The starting design is an antibody Fv that sits against a ferredoxin from Enterococcaceae, touching it through heavy CDR2 and CDR3 and light CDR1 and CDR3.

Target: MKNCQIIPERCIACGICELVAPNIFEYDDEGIVRFVLEPNAQHQFIPTSEETAVLEAYRKCPVRAIVLDK

Starting design: VH: EVQLVQSGAEVKKPGESLKISCKGSGYDFASYHIAWVRQMPGKGLEWMGMILAFADFTRYSPSFQGQVTISADKSITTAYLQWSSLKASDTAMYYCARPLDKWTQELAYWGQGTLVTVSS VL: DIVMTQTPLSSPVTLGQPASISCRSSQSLVRGSRGNLLSWLQQRPGQPPRLLIYKASNRASGVPDRFSGSGAGTDFTLKISRVEAEDVGVYYCMQDLRVPSTFGGGTKVEIK

Predicted complex (target, then binder):
């Protein structure tokens, strides 16, 4: 289980986060990333079943709007 | 105005390679993904895959993974679909398309199509 | 993959009469505040597809108001209030929620 942070201020509405990790990330009406389960949160613990998808979103985000703790 | 202009029709033999193109204009090409859609003769539409040139990010439908390569050249605002070895079953119309918005999937702008015919 | 099922396969219609096309998805297409991520496409004979409706009910730019989309969740409908000769073609629903995007099998609309 990992702690994930999003930095909405960096998000450029590129579409990758939701595309690769749709159970964790979604977009608001302007294409800015947020968490599905807690849309107003900037931190969330990632269940083990979603860690691979979230890691891909982290690696693929061109502006580093997703941060993983460890 | 947003335009997608595809390369012309191709007549090929089985085993030959092919690369077809889709040139985008009228928008920031690298910021929107391009999807490729196949339509076999008399059949419906099949989403093949996509590329977001800004991030060099691709995704393929499982049915097409390993069967084609999707690429782009940002400097000439062009996306490509290519085969290393064509089969007769690759005979189809191929479309490129762009979503309405950068983060959405609805295909709002379409190329005119490239007919690929593969026969011996 | 999300399976999209379209009915009918063929819809012969008298000019000026309504047509109705149904699309069902194997799972809900609702996505937060963005609503139902379902598109309708029109393909006239010999032409590329054209976006008619997005988010289940929003008409794309330049689409006549005789086209309307409705539905939610897993069940969606495209209606043409008065079919015109230019409406002949094949209509597809498409889910915009998950990659790979998937299409319904198509409904051919033709004039009797």
């Amino acid at each position: 289980m990992k702690n994930c942070q999003i930095i909405p201020e960096r998000c450029i509405a590129c579409g990758i986060c939701e595309l690769v990790a749709p159970n964790i990330f979604e977009y608001d009406d302007e294409g800015i990333v947020r968490f599905v389960l807690e849309p107003n949160a900037q931190h969330q613990f990632i269940p083990t079943s979603e860690e691979t998808a979230v890691l891909e979103a982290y690696r693929k985000c061109p502006v580093r709007a997703i941060v993983l703790d460890k | 105005e947003v335009q997608l202009v595809q390369s012309g029709a191709e007549v090929k033999k089985p085993g030959e390679s092919l690369k077809i193109s889709c040139k985008g204009s009228g928008y920031d090409f690298a910021s929107y993904h391009i999807a490729w859609v196949r339509q076999m003769p008399g059949k419906g539409l099949e989403w093949m895959g996509m590329i977001l040139a800004f991030a060099d990010f691709t995704r393929y439908s499982p049915s097409f993974q390993g069967q084609v390569t999707i690429s782009a050249d940002k400097s000439i605002t062009t996306a490509y679909l290519q085969w290393s070895s064509l089969k007769a079953s690759d005979t189809a119309m191929y479309y490129c398309a762009r979503p309405l918005d950068k983060w959405t999937q609805e295909l709002a702008y379409w190329g005119q199509g490239t007919l690929v015919t593969v026969s011996s | 993959d999300i399976v999209m099922t379209q009915t009918p396969l063929s819809s012969p219609v008298t000019l000026g009469q309504p047509a109705s096309i149904s699309c069902r998805s194997s799972q809900s297409l609702v996505r937060g505040s963005r609503g139902n991520l379902l598109s309708w496409l029109q393909q006239r004979p010999g032409q590329p597809p054209r976006l008619l409706i997005y988010k289940a009910s929003n008409r794309a730019s330049g689409v006549p108001d005789r086209f309307s989309g409705s539905g939610a969740g897993t069940d969606f409908t495209l209606k043409i209030s008065r079919v015109e000769a230019e409406d002949v073609g094949v209509y597809y629903c498409m889910q915009d929620l998950r990659v790979p995007s998937t299409f319904g099998g198509g409904t051919k609309v033709e004039i009797k």

Numbering runs sequentially along each chain, and binder residues are marked heavy or light. Heavy Met50, Leu52 and Phe57 and light Val99 cover a hydrophobic helical patch around target Ile16 and Leu19. Heavy Trp103 rests against target Ala13, Tyr27, Glu30 and Gly31, while light Arg31 and Arg34 both form salt bridges with target Glu18.

Every structure and outcome here is a computed prediction, with nothing measured in a laboratory.

## Round 1

Problem: Relative to the start, do heavy H33W, M50L and K102T make a tighter or looser binder?

Solution: Tighter, by prediction, and this becomes the current lead. Heavy His33 had no steady contact, whereas the larger tryptophan reaches target Gly15, Ile16 and Leu19 and hydrogen-bonds to the Cys14 backbone. Heavy Leu50 still touches target Leu19, and heavy Thr102 moves a backbone hydrogen bond from target Ile12 to Ala13. The added packing plausibly helps, though no substitution is isolated.

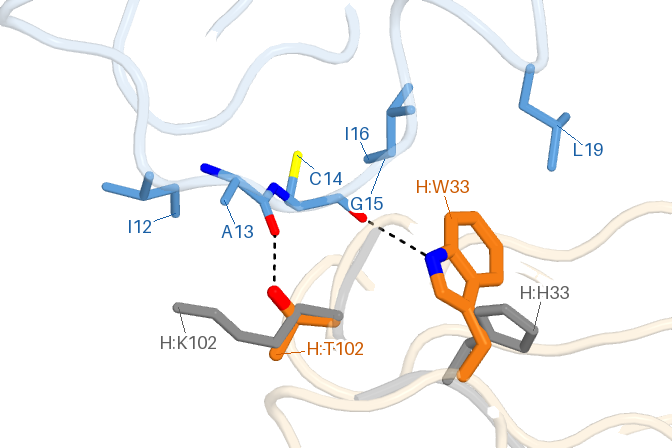
Heavy H33W and K102T (old side chains gray, new orange) beside target Ile12 to Ile16 and Leu19 (blue). In every panel, a dashed line is a polar contact in that particular model; the text goes by what most predictions agree on, which may be fewer bonds.

## Round 2

Problem: Are heavy L50M, F54L and W103Y a gain or a loss against the current lead?

Solution: A predicted loss. Heavy Leu54 lacks phenylalanine's contact with target Pro62, and heavy Tyr103 trades target Tyr27 for a hydrogen bond to the Asp29 backbone. Heavy Met50 keeps target Leu19. Reduced aromatic surface may be the cost.

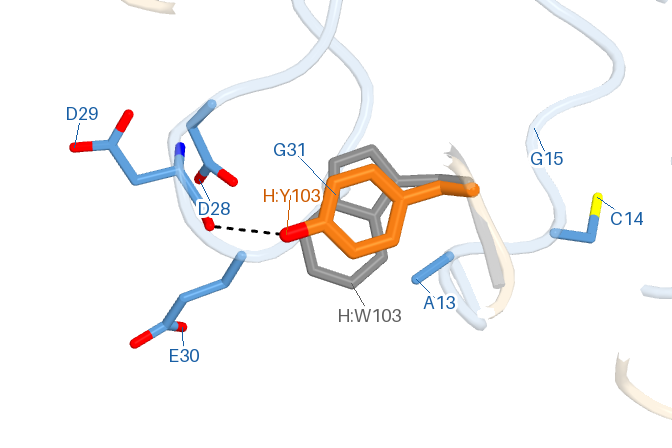
Heavy W103Y near target Ala13, Asp29 and Glu30.

## Round 3

Problem: Would you expect light L97A and S101N to destabilise the complex?

Solution: No, it is predicted to be stabilised, and both are carried forward. Neither position steadily touches the target, before or after. Light Arg31 regains a hydrogen bond to the target Phe25 backbone, lost in round 1, which suggests an indirect effect on loop shape.

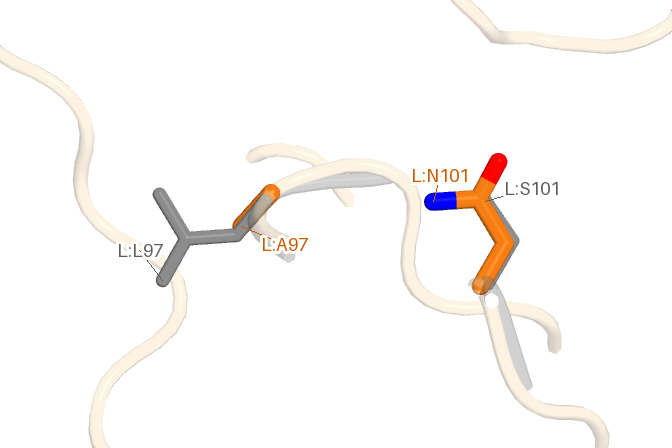
Light L97A and S101N, with no target residue close enough to draw.

## Round 4

Problem: Do heavy W103V with light R31G and V99L tighten or loosen binding?

Solution: Predicted binding is far looser. Glycine removes light Arg31's salt bridge to target Glu18 and its hydrogen bonds to the Pro22 and Phe25 backbones. Heavy Val103 keeps most of tryptophan's partners and light Leu99 still meets target Leu19, making the missing arginine the main suspect.

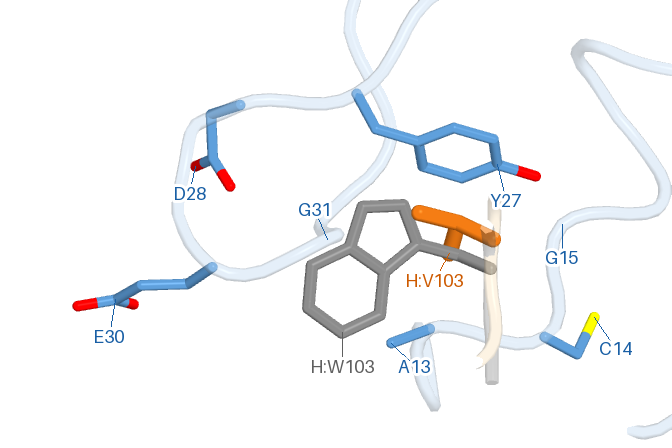
Heavy W103V near target Ala13, Gly15 and Tyr27.

## Round 5

Problem: Is heavy F57Y with light R31I and R98W a gain or a loss?

Solution: A large predicted loss. Light Ile31 touches target Glu18 but cannot pair with its charge, and light Trp98 loses the hydrogen bond to target Asn23. Heavy Tyr57 gains one to target Glu56 while leaving Leu19, apparently too little compensation.

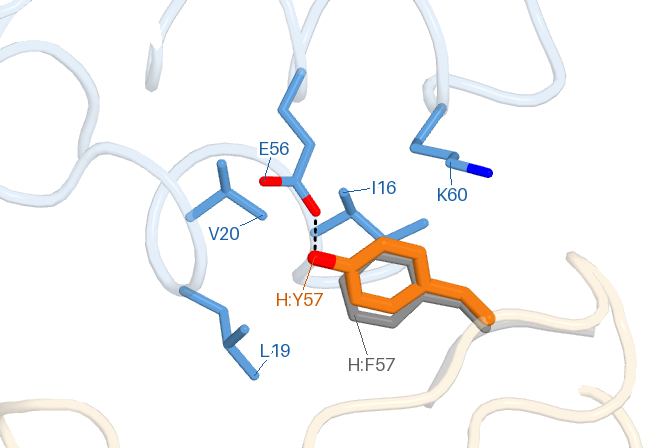
Heavy F57Y among target Ile16, Leu19 and Glu56.

## Round 6

Problem: Should heavy Q105A and light R34F destabilise the complex?

Solution: Yes, severely, in the prediction. Heavy Gln105 only grazed target Leu19, while light Arg34 paired with target Glu18 and lay against Tyr27. The variant cannot be placed reliably, so blaming the lost charge is an inference.

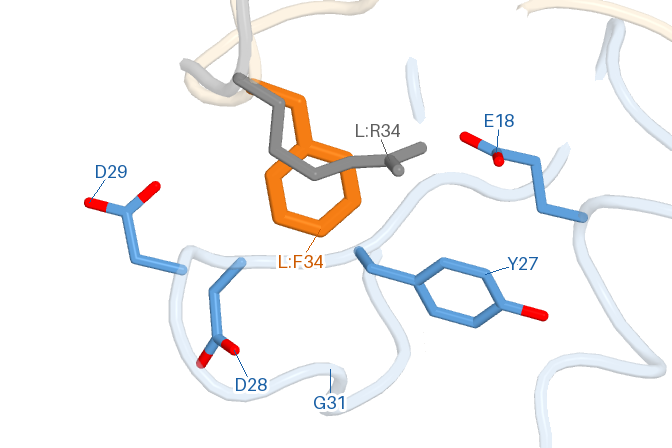
Light R34F, overlaid on the earlier pose, near target Glu18 and Tyr27.

## Round 7

Problem: Is binding tighter or looser with heavy F57N and W103Y plus light R31K?

Solution: Far looser, as modelled. No dependable arrangement emerges, so the new contacts are unknown. Small, polar asparagine is probably a poor replacement for heavy Phe57 against target Ile16, Leu19 and Val20.

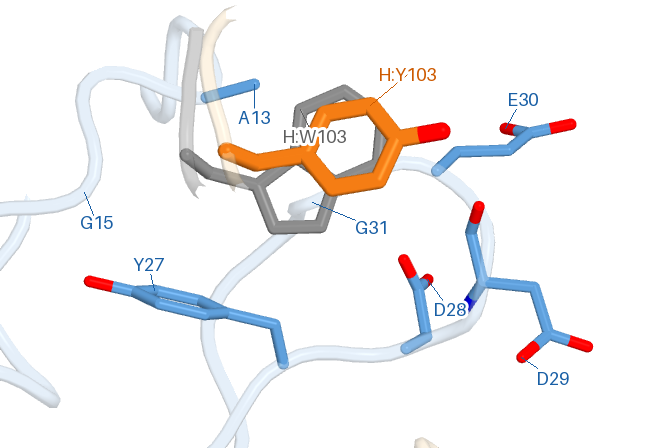
Heavy W103Y, overlaid on the earlier pose, near target Ala13 and Tyr27.

## Round 8

Problem: Do heavy L50Y and A55I with light R34A bring a gain or a loss?

Solution: A large computed loss, again without a trustworthy structure. Alanine cannot supply light Arg34's salt bridge, and the bulkier heavy residues might crowd target Leu19 and Ile16.

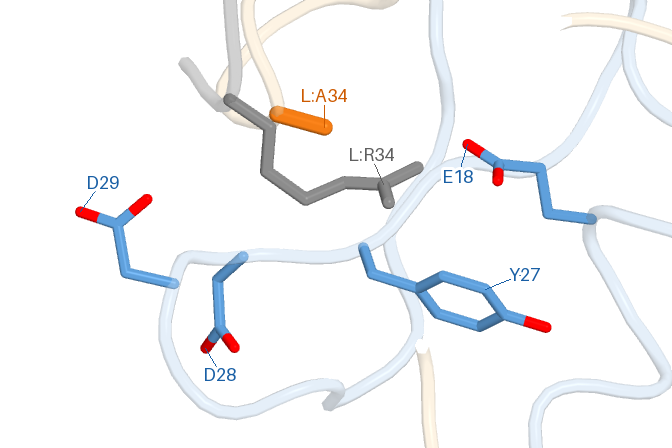
Light R34A, overlaid on the earlier pose, near target Glu18 and Tyr27.

## Round 9

Problem: Would heavy F54Y and light R31Y destabilise the complex?

Solution: Yes, predicted stability falls sharply. Heavy Tyr54 retains target Ile12 and Pro62. Light Tyr31 preserves arginine's packing and backbone hydrogen bonds, but not the salt bridge to target Glu18. That points to the charge pairing, although a cost from heavy Tyr54 cannot be excluded.

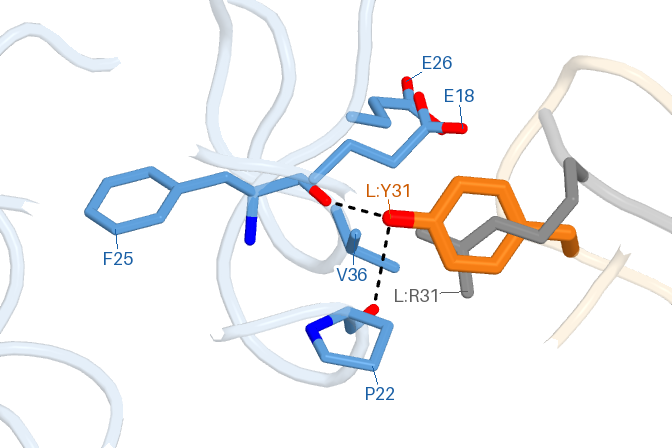
Light R31Y beside target Glu18, Pro22 and Phe25.

## Round 10

Problem: Do heavy T102R and W103Y with light V99Y give a tighter or looser binder?

Solution: Looser, by prediction. Heavy Arg102 loses threonine's hydrogen bond to the target Ala13 backbone and merely brushes that loop, a possible cause. Heavy Tyr103 and light Tyr99 keep their predecessors' packing partners, while heavy Arg59 slips off target Leu19.

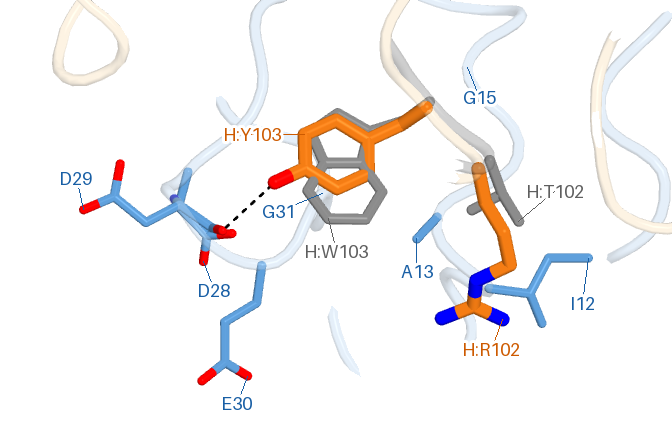
Heavy T102R and W103Y near target Ile12, Ala13 and Asp29.

## Round 11

Problem: Would you call heavy F54L and R59K with light R31K a gain or a loss?

Solution: A modelled loss. Heavy Lys59 maintains the salt bridge to target Glu56, but heavy Leu54 leaves target Pro62. Light Lys31 loses the bridge to target Glu18 and the bond to Phe25, suggesting that arginine's reach and shape matter alongside its charge.

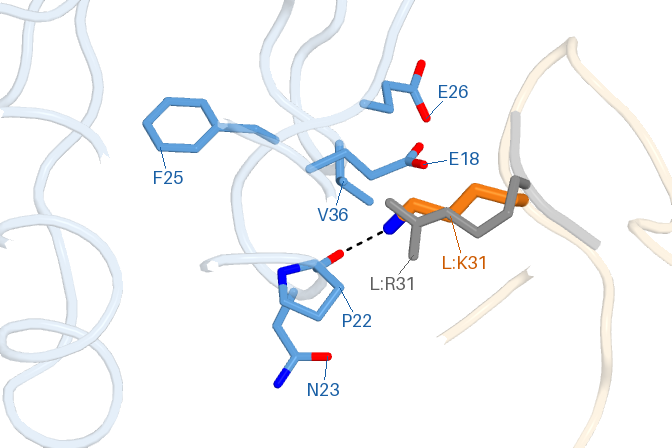
Light R31K beside target Glu18, Pro22 and Glu26.

## Round 12

Problem: Is heavy W103Y with light G32Q and R34F likely to destabilise the complex?

Solution: Yes, the predicted destabilisation is large, and the variant's placement is uncertain. Light Gly32 had little contact to lose. Heavy W103Y still allowed a defined complex in rounds 2 and 10, so suspicion falls on losing light Arg34's bridge to target Glu18.

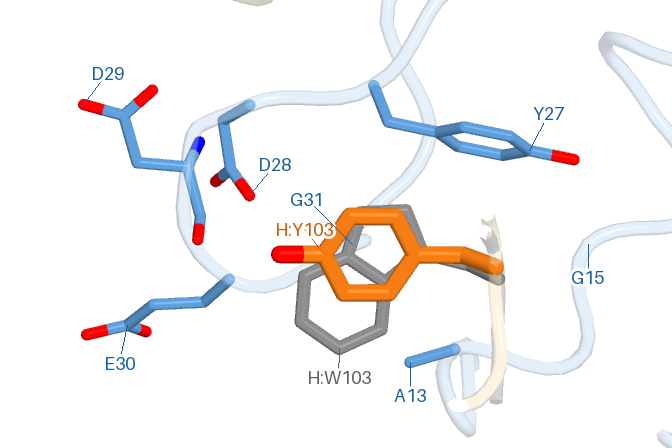
Heavy W103Y, overlaid on the earlier pose, near target Tyr27 and Glu30.

## Round 13

Problem: Does heavy D101L with light G35K and L37P tighten or loosen binding?

Solution: Predicted binding tightens, and all three join the current lead. None of these positions has steady target contact in either design. Nearby, light Ser33 gains hydrogen bonds to target Glu26 and light Arg34 bonds to target Tyr27, although packing on target Cys14 and Gly15 recedes. The substitutions may reposition light CDR1 along this target strand.

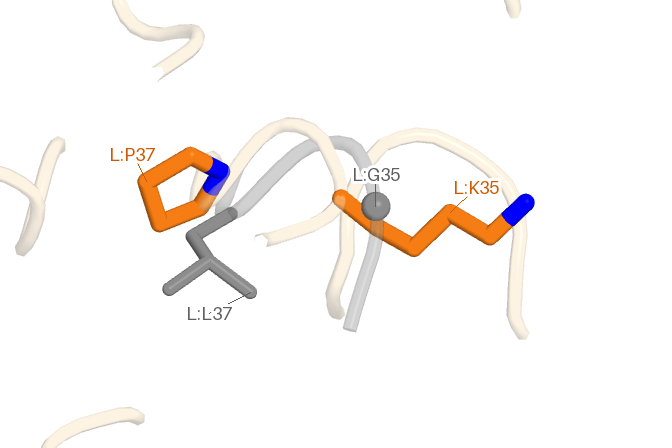
Light G35K and L37P, with no target residue close enough to draw.

## Round 14

Problem: Are heavy F54V and W103L with light V99M a gain or a loss?

Solution: A large predicted loss, with no reliable structure to explain it. Smaller aliphatic residues may fail to cover the target surfaces around Pro62 and Tyr27 as the rings did. How light Met99 suits target Leu19 is unknown.

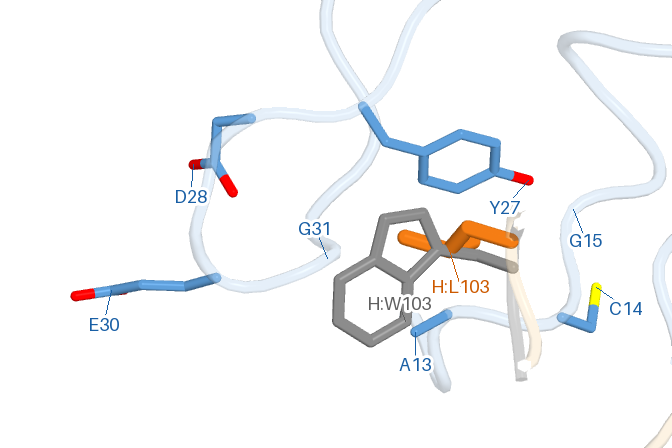
Heavy W103L near target Ala13, Tyr27 and Glu30.

## Round 15

Problem: Would you expect heavy A55D with light S33A and R98V to destabilise the complex?

Solution: Yes, greatly, as computed. Heavy Asp55 puts a charge where alanine nestled against target Pro62. Light Ala33 loses hydrogen bonds to target Glu26 and Arg34, and light Val98 loses that to target Asn23. Light Arg31 also loses its bridge to target Glu18, suggesting that these polar contacts support one another.

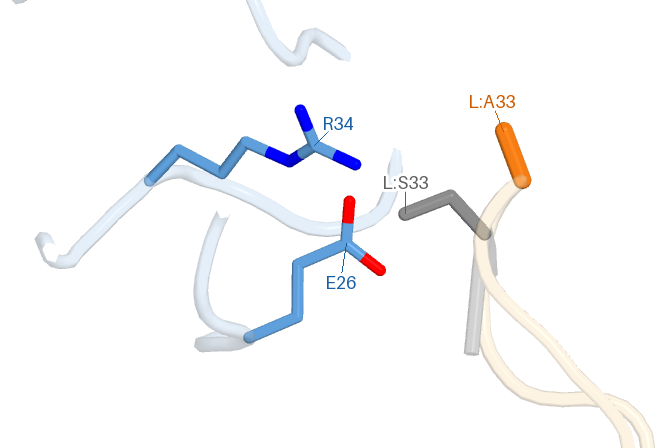
Light S33A beside target Glu26 and Arg34.

## What the target wants

The best design comes from round 13 and also carries the substitutions of rounds 1 and 3. It is predicted to bind far better than the start, with a confidently modelled interface.

Final design: VH: EVQLVQSGAEVKKPGESLKISCKGSGYDFASYWIAWVRQMPGKGLEWMGLILAFADFTRYSPSFQGQVTISADKSITTAYLQWSSLKASDTAMYYCARPLLTWTQELAYWGQGTLVTVSS VL: DIVMTQTPLSSPVTLGQPASISCRSSQSLVRGSRKNPLSWLQQRPGQPPRLLIYKASNRASGVPDRFSGSGAGTDFTLKISRVEAEDVGVYYCMQDARVPNTFGGGTKVEIK

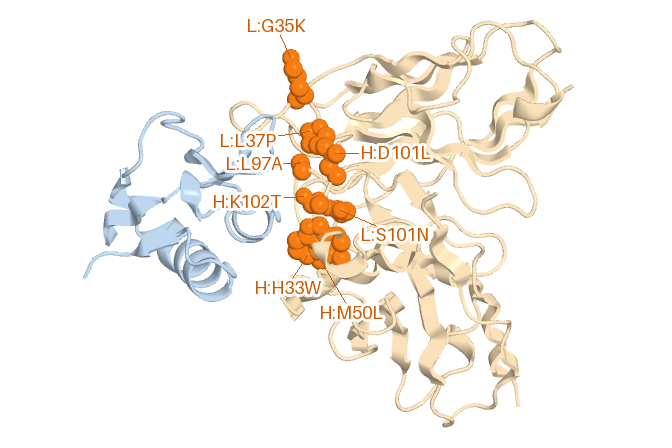
The final complex, with the target pale blue, the binder pale orange and substituted side chains as orange spheres.

Substitutions always came in groups, so individual preferences are inferred. The predictions favour arginines at light 31 and 34, both paired with target Glu18, supported by hydrogen bonds from light Ser33 and Arg98. Around target Ile16 and Leu19, they favour hydrophobic cover from heavy Trp33, Leu50, Leu52 and Phe57 and light Val99. Aromatic heavy Phe54 and Trp103, small heavy Ala55, backbone-bonding heavy Thr102 and a positive heavy 59 facing target Glu56 complete the interface.

The predictions argue against replacing either light CDR1 arginine, shrinking the contacting aromatics or putting polar groups on hydrophobic contacts. They favour preserving these anchors while exploring neighbouring loop positions that make no steady contact.